Scientist: A lone tryptophan sits among the helix, strand and loop residues of this site on a CRISPR-associated protein from Bacillaceae.

The target is: MKMFVILSHKLSEIQIQEINQRFKIDDIVYLPDSLQKIWSNIPASGEWQEDFLREIKNWLSKQLKKGDKLIVQGEFGATFCLVQWLKKRGYVVYYATTERKVIEEQLKDGTIRTNRIFQHVNFREYPAG

The starting binder, a nanobody, is: EVQLLESGGGEVQPGGSLRLSCAASGFTISDGLMSWYRQAPGKQREWVSYITSDGETFYAESVKGRFTISRDNAKNTLYLQMSSLRAEDTAVYYCAKTVLTPRPDGSLRIRFVWGQGTLVTVKP

Predicted complex (target, then binder):
């Protein structure tokens, strides 16, 4: 059983541990570089084109087996289309949830630096809609 | 080559303590997440604890408050300090590290590298 990861960036270490401990999956697969470039660079100009995701869908059709799971998140239109396509084919698809966390740091001169970060919470299954 | 070697296991009475060590070679222990797992006889391997590259620690609910994960960067060694041990803590304990490896089609996969394990037995 594999987890396929279609994201704009690599998983964090905490995300990798959740995949292993929650889903009992230790085989995690990213897109090949050429397909990752497509996913990360969906054209911002013009209308949505039906073939934007063709190569990614073709690769997934060759790689996916029954019971494999996916994490999909990126450009909103591409994510919507790919998740719909995967769910129609019977696959379980997840996204990462995060929450804002405020971190305070006291510097050597006694000042307080406040930073805002988005911390991973868990993976959540896309709803049926 | 990434290699992990656990030690420090043994027999203890209930309520006792042990400290496990995991000597790492082939990488710097602070460069990534390190974890402990355990496997009781006849059961699946289960996660126990991890420490991130930044030093944050996380624990399975069953061990929270009793076990402490730490590392010594100078010795390149991961530790698991176990206290208030119970019979259900009896298991082979493994340390683990993830590595990223290429697949033949140019995709990348994440794999776990395991040590040989060290046996902890808590007497009834």
């Amino acid at each position: 059983m594999k987890m396929f990861v279609i994201l704009s960036h690599k998983l964090s270490e905490i995300q990798i541990q959740e995949i292993n401990q929650r889903f009992k999956i230790d085989d995690i697969v990213y897109l090949p570089d050429s397909l990752q470039k497509i996913w990360s660079n969906i054209p911002a100009s013009g209308e949505w084109q039906e073939d934007f995701l063709r190569e990614i869908k073709n690769w997934l059709s060759k790689q996916l087996k029954k019971g494999d799971k996916l994490i999909v998140q990126g450009e909103f239109g591409a994510t919507f289309c790919l998740v719909q396509w995967l769910k129609k084919r019977g696959y379980v698809v997840y996204y990462a949830t995060t929450e804002r966390k405020v971190i305070e740091e006291q510097l050597k001169d006694g000042t307080i630096r406040t930073n805002r970060i988005f911390q991973h919470v868990n993976f959540r299954e896309y709803p049926a809609g | 080559e990434v290699q992990l070697l656990e030690s420090g296991g043994g027999e203890v009475q209930p309520g006792g303590s042990l400290r496990l060590s995991c000597a790492a070679s082939g990488f710097t222990i602070s460069d990534g997440l390190m974890s402990w797992y355990r496997q009781a006889p006849g059961k699946q391997r289960e996660w126990v604890s991890y420490i991130t590259s930044d030093g944050e620690t996380f624990y399975a609910e069953s061990v929270k408050g009793r076990f402490t994960i730490s590392r010594d960067n100078a010795k390149n060694t991961l530790y698991l300090q176990m206290s208030s041990l119970r019979a259900e803590d009896t298991a082979v304990y493994y340390c683990a590290k993830t590595v990223l490896t290429p697949r033949p089609d140019g995709s990348l996969r994440i794999r776990f590298v395991w040590g040989q394990g060290t046996l902890v037995t808590v007497k009834p």

How are its mutants judged?

Colleague: Every structure and verdict comes from prediction, with no affinity measured. Each mutant is compared with the parent sequence, the best design so far. Numbering runs sequentially along each chain, without an antibody scheme.

Scientist: What does histidine in place of Ser53 do in the binder's CDR2?

Colleague: Predicted binding is about the same, so serine stays. Its backbone hydrogen-bonds to target Glu13, on a helix. Histidine also bonds to that glutamate and rests against it, apparently an even trade.

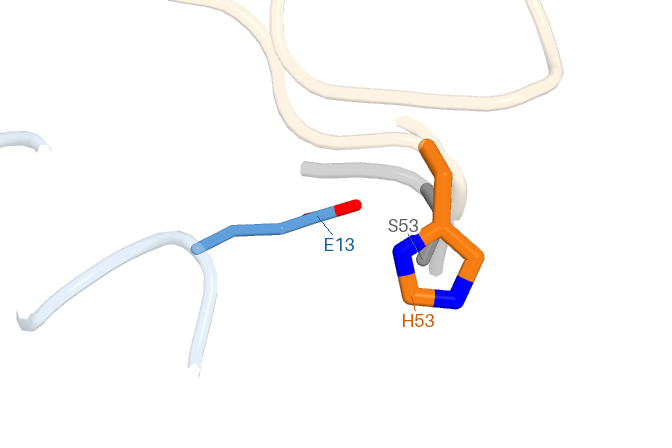
Histidine in place of Ser53 beside target Glu13, with the old side chain gray, the new one orange and the target blue. Only one of the repeated predictions is pictured each time, with dashes for its possible hydrogen bonds; the text follows the consensus of the predictions, so the two can differ.

Scientist: And proline in place of Leu33 in CDR1, with lysine in place of Leu108 in CDR3?

Colleague: The pair comes out level in the prediction and is not kept. Proline, lacking an amide hydrogen, loses the backbone bond to target Glu13, as well as leucine's contact with Gln17. Lysine preserves the bond to target Tyr30, which involves only backbone atoms.

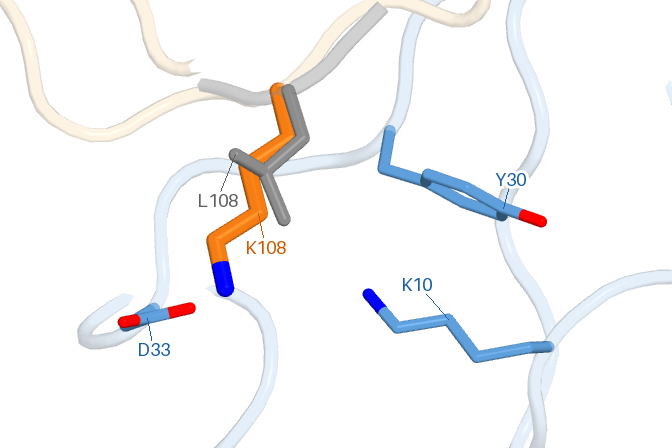
Lysine in place of Leu108, with target Lys10, Tyr30 and Asp33.

Scientist: What about lysine in place of Asp105 and arginine in place of Ile110, both in CDR3?

Colleague: They are predicted to impair binding severely and are dropped. In the parent, Asp105 hydrogen-bonds to target Trp59 and Gln63, while Ile110 nestles against target Ile16, Ile28 and Tyr30. A long, charged arginine probably suits that hydrophobic patch poorly, but the charge reversal at 105 could also matter. The mutant cannot be placed reliably, so its contacts are unknown.

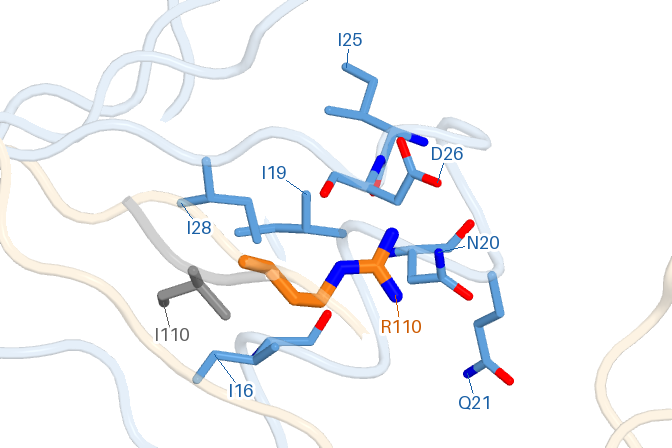
Arginine in place of Ile110, laid onto the parent's pose near target Ile16, Asn20 and Ile28.

Scientist: Threonine in place of Leu33, with tryptophan in place of Leu108?

Colleague: The score hardly moves, and the parent sequence stands. Tryptophan adds packing against target Tyr30 and a hydrogen bond to target Asp33. Threonine gives up the bond to target Glu13 and the contact with Gln17, so gains and losses may cancel.

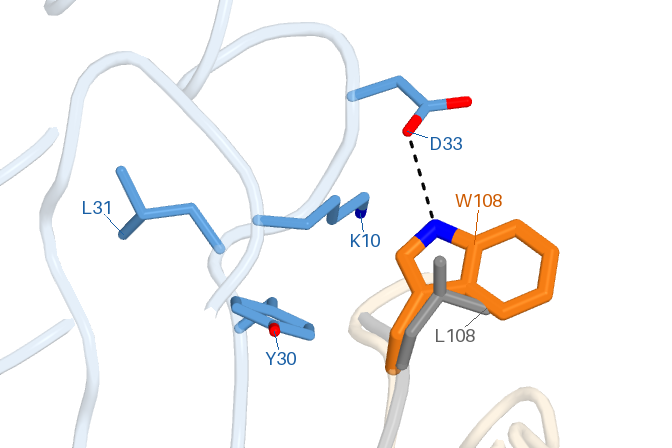
Tryptophan in place of Leu108, with target Tyr30, Leu31 and Asp33.

Scientist: How does histidine in place of Tyr50 fare in CDR2?

Colleague: It roughly ties in the prediction, so tyrosine remains. The smaller ring still meets target Gln17 but no longer reaches Ile14, suggesting that this second contact is dispensable.

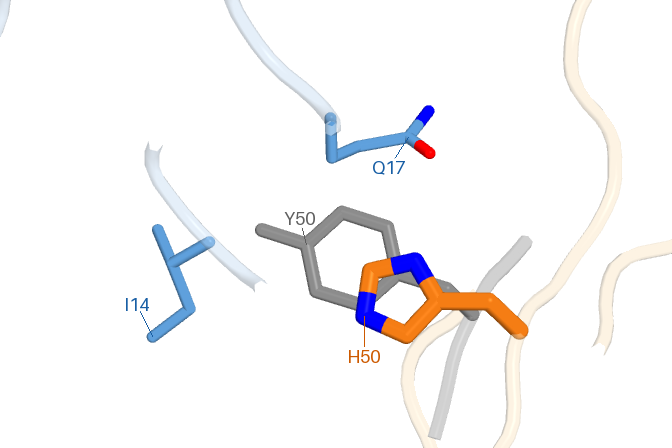
Histidine in place of Tyr50, with target Ile14 and Gln17.

Scientist: Histidine in place of Arg109, together with valine in place of Ile110?

Colleague: Predicted binding is much stronger, and this becomes the parent sequence. Arg109 only grazes the target strand, whereas histidine hydrogen-bonds to its Asp27 and lies against Val29. The smaller valine retains isoleucine's hydrophobic partners and the backbone bond to target Ile28. Binder Arg111 gains a salt bridge to Asp27, although binder Arg103 loses its contacts. CDR3 seems to fit the strand better, but neither mutation can be credited alone.

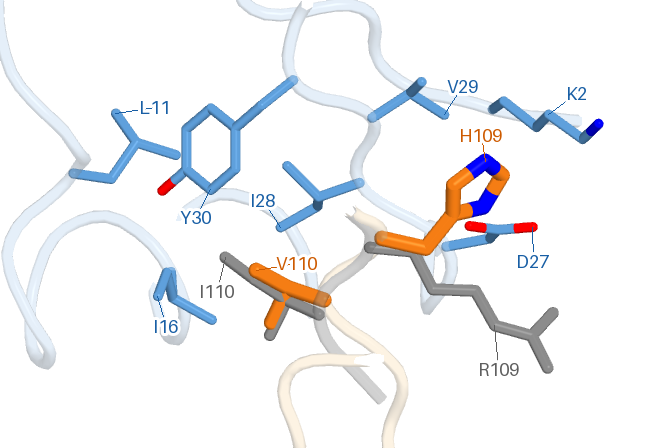
Histidine in place of Arg109 and valine in place of Ile110, with target Ile16 and Asp27 through Tyr30.

Scientist: What about arginine in place of Tyr50, with phenylalanine in place of Ser53?

Colleague: That mutant comes out far behind in the prediction and is discarded. Arginine scarcely reaches target Ile14 and Gln17, where tyrosine packs, and phenylalanine has no polar side chain to replace serine's bond to target Glu13. Either loss could contribute.

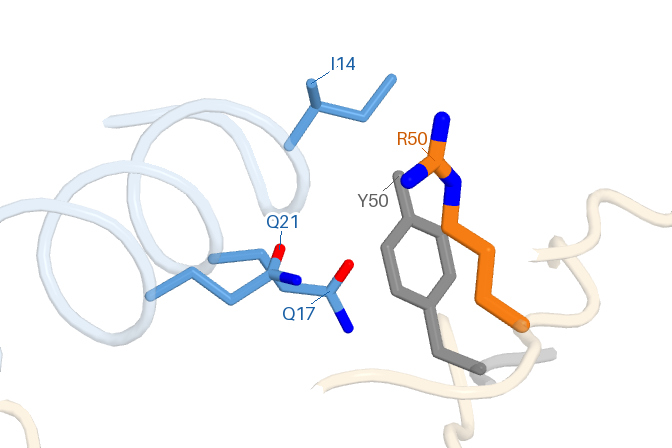
Arginine in place of Tyr50, with target Ile14, Gln17 and Gln21.

Scientist: Then lysine in place of Arg111, in CDR3?

Colleague: The prediction is essentially unchanged, and arginine stays. Both residues lie against target Asp27 and form the salt bridge, so either positive side chain appears to serve.

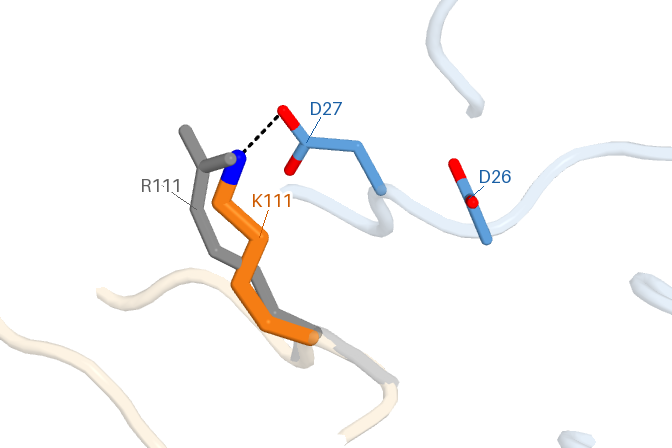
Lysine in place of Arg111, with target Asp26 and Asp27.

Scientist: And alanine in place of Thr98, in the same loop?

Colleague: It is predicted to improve binding and is carried forward. Threonine only brushes target Ile16 and Gln17, alanine only Ile16, and some contacts elsewhere disappear. The contacts do not explain this gain.

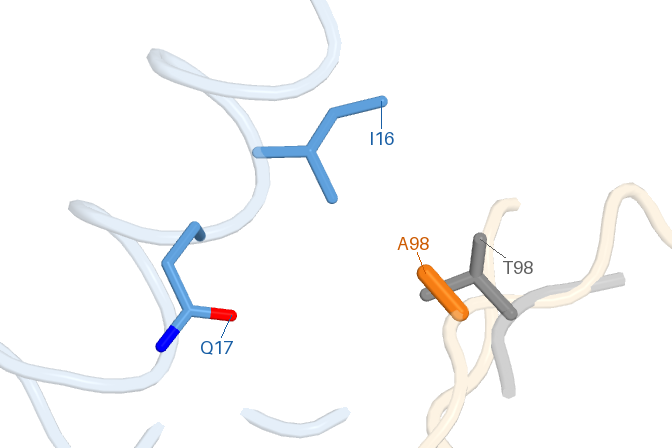
Alanine in place of Thr98, with target Ile16 and Gln17.

Scientist: Tyrosine in place of Ser53?

Colleague: It is inferior by the score, so serine stays. In this parent, serine bonds to target Glu13 through both backbone and side chain. Tyrosine loses both bonds, perhaps because its hydroxyl sits too far out.

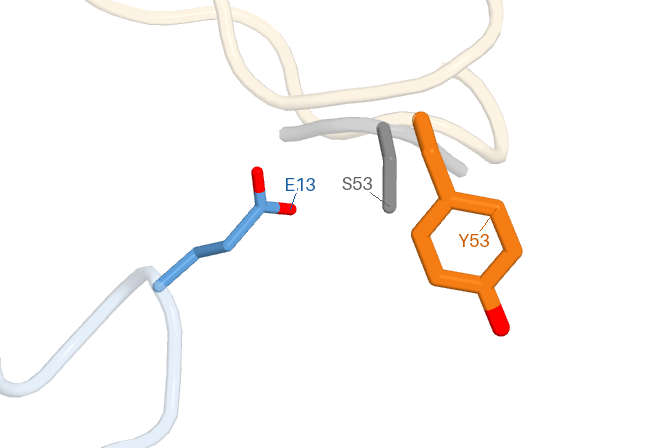
Tyrosine in place of Ser53, with target Glu13.

Scientist: Arginine in place of His109, with tyrosine in place of Val110?

Colleague: They are predicted to destabilize the complex greatly, and neither is kept. Arginine trades histidine's hydrogen bond for a salt bridge to target Asp27, and tyrosine touches the same patch as valine. Those contacts offer no clear cause, though the ring may crowd the patch.

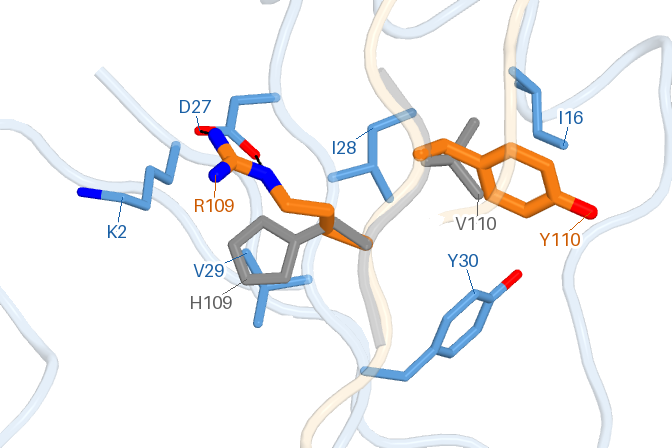
Arginine in place of His109 and tyrosine in place of Val110, with target Ile16 and Asp27 through Tyr30.

Scientist: Isoleucine in place of Ser53, plus tyrosine in place of Phe112 in CDR3?

Colleague: Predicted binding is far weaker, so the parent sequence holds. Nonpolar isoleucine forfeits the bonds to target Glu13. Tyrosine keeps phenylalanine's packing against target Ile16, Asn20 and Asp26 but loses the backbone bond to Asp26. This mutant cannot separate the two effects.

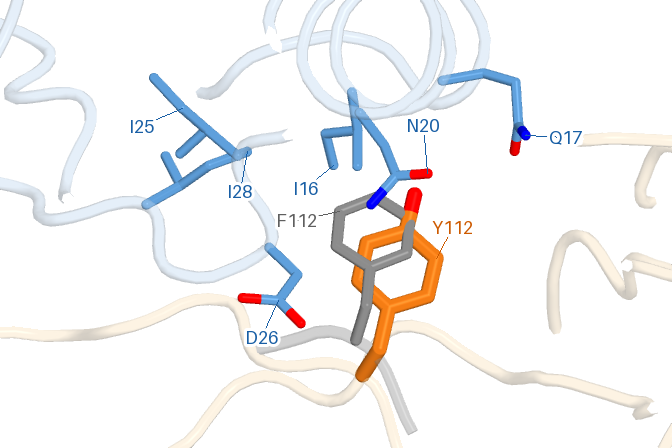
Tyrosine in place of Phe112, with target Ile16, Asn20 and Asp26.

Scientist: How about isoleucine in place of Thr52 in CDR2, and threonine in place of Ser107 in CDR3?

Colleague: The pair comes out ahead in the prediction and joins the parent sequence. Both old residues make only glancing contact. Isoleucine now leans on target Glu13, and threonine, with its extra methyl, on target Pro32 and Trp59. Binder Ser35 also gains a bond to target Gln17. Added nonpolar surface plausibly helps at either position or both.

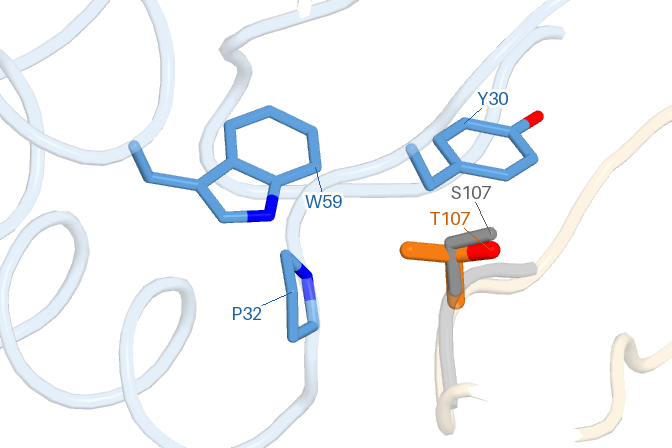
Threonine in place of Ser107, with target Tyr30, Pro32 and Trp59.

Scientist: Alanine in place of Phe112?

Colleague: It is predicted to impair binding and is dropped. Phenylalanine's packing and its backbone bond to target Asp26 vanish, and the binder shifts, leaving alanine just skimming target Asn20 and Gln21. Phenylalanine seems to act as an anchor.

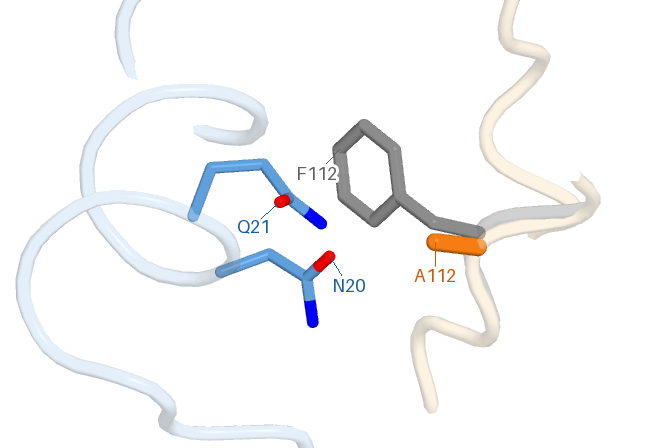
Alanine in place of Phe112 near target Asn20 and Gln21, with the old binder laid onto the new pose.

Scientist: Threonine in place of Ser53?

Colleague: The prediction shows little difference, so serine remains. Threonine offers a similarly placed hydroxyl and preserves both bonds to target Glu13.

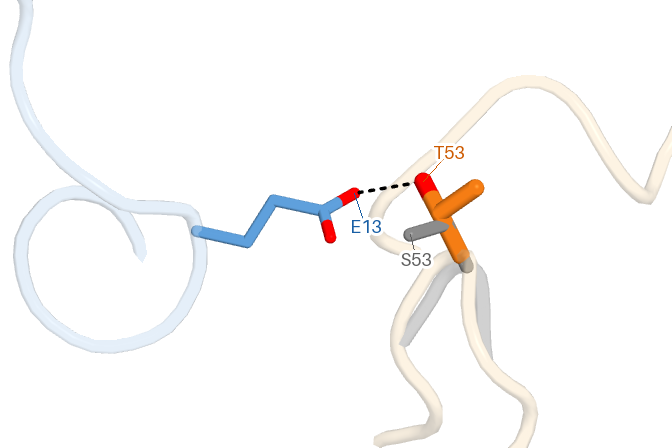
Threonine in place of Ser53, with target Glu13.

Scientist: What does tyrosine in place of Phe112 do alone?

Colleague: It is far inferior by the score and is not adopted. The binder shifts, and the ring leaves target Ile16 and Asp26, losing the backbone bond, to lie against Asn20 and Gln21. Presumably the added hydroxyl fits poorly where phenylalanine sits.

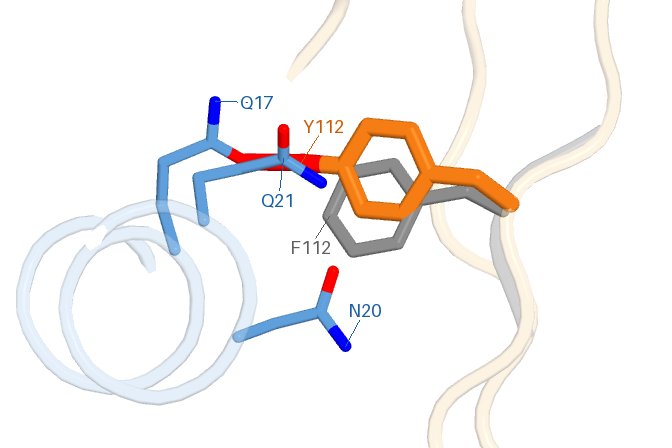
Tyrosine in place of Phe112 near target Gln17, Asn20 and Gln21, with the old binder laid onto the new pose.

Scientist: Tyrosine in place of Gly106 and tryptophan in place of Val110, within CDR3?

Colleague: Predicted binding is much weaker, and both are discarded. Position 106 hardly meets the target either way. Tryptophan keeps valine's contacts and adds a hydrogen bond to target Tyr30, but binder Leu33, Ser35 and Tyr37 lose contacts with the helix. Its bulk may be responsible, though losing glycine's flexibility could also hurt.

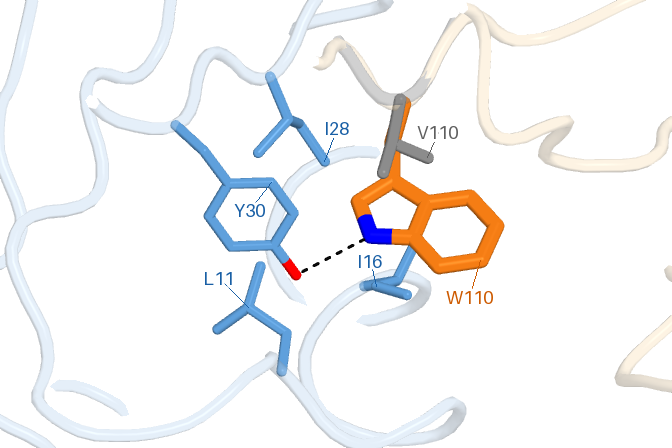
Tryptophan in place of Val110, with target Leu11, Ile16, Ile28 and Tyr30.

Scientist: Histidine in place of Tyr50, with leucine in place of Phe112?

Colleague: This mutant falls far behind in the prediction and is set aside. Histidine still meets target Gln17, but leucine loses target Ile16, Asn20 and the backbone bond to Asp26. Binder Ser35 and Tyr37 also lose hydrogen bonds. Leucine is the likelier cause, since histidine alone makes little difference, albeit in an earlier parent.

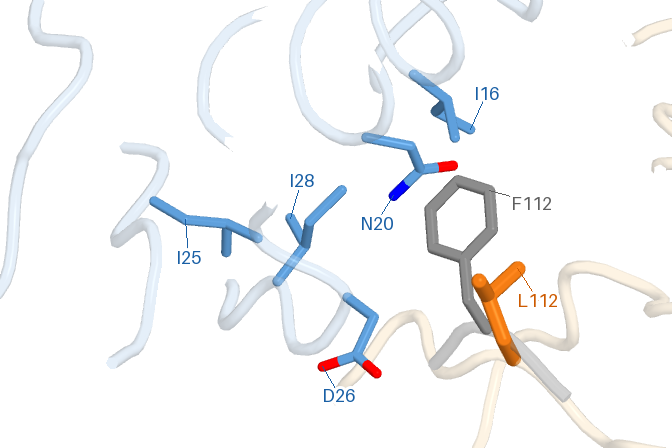
Leucine in place of Phe112, with target Ile16, Asn20 and Asp26.

Scientist: Which design is best overall?

Colleague: The one carrying Ile52, Ala98, Thr107, His109 and Val110. Its predicted binding is far stronger than the starting design's, and its interface is modelled with confidence.

Its sequence is: EVQLLESGGGEVQPGGSLRLSCAASGFTISDGLMSWYRQAPGKQREWVSYIISDGETFYAESVKGRFTISRDNAKNTLYLQMSSLRAEDTAVYYCAKAVLTPRPDGTLHVRFVWGQGTLVTVKP

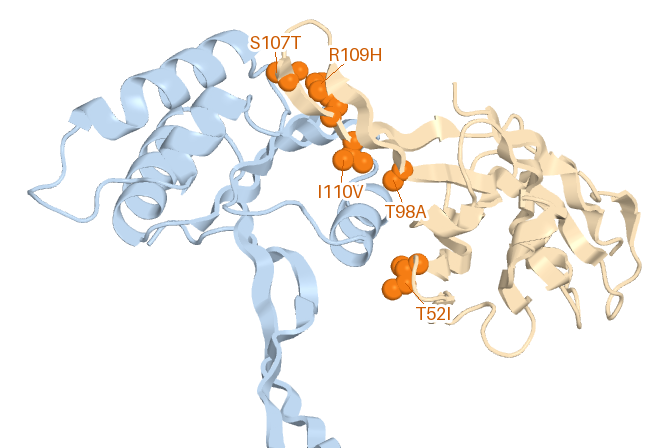
The whole final complex, with the target pale blue, the binder pale orange and side chains that differ from the start as orange spheres.

Scientist: So what does this target want from a binder?

Colleague: The predictions favor a CDR3 that pairs backbone to backbone with target Asp26, Ile28 and Tyr30. On the binder, they favor phenylalanine at 112, compact hydrophobic valine at 110 together with histidine at 109, and a positive side chain at 111 facing target Asp27. Along the target helix, binder Tyr37 hydrogen-bonds to Gln17 and Asn20, a ring at 50 meets Gln17, and position 53 does best when it can bond to Glu13. Alanine at 98 is favored, as is isoleucine at 52 paired with threonine at 107, while 33 and 108 appear tolerant.

The predictions argue against tyrosine or alanine at 112 and tyrosine at 53. Leucine at 112, nonpolar residues at 53, arginine at 50 and bulky or charged residues at 110 also look best avoided, though that evidence comes only from paired mutations.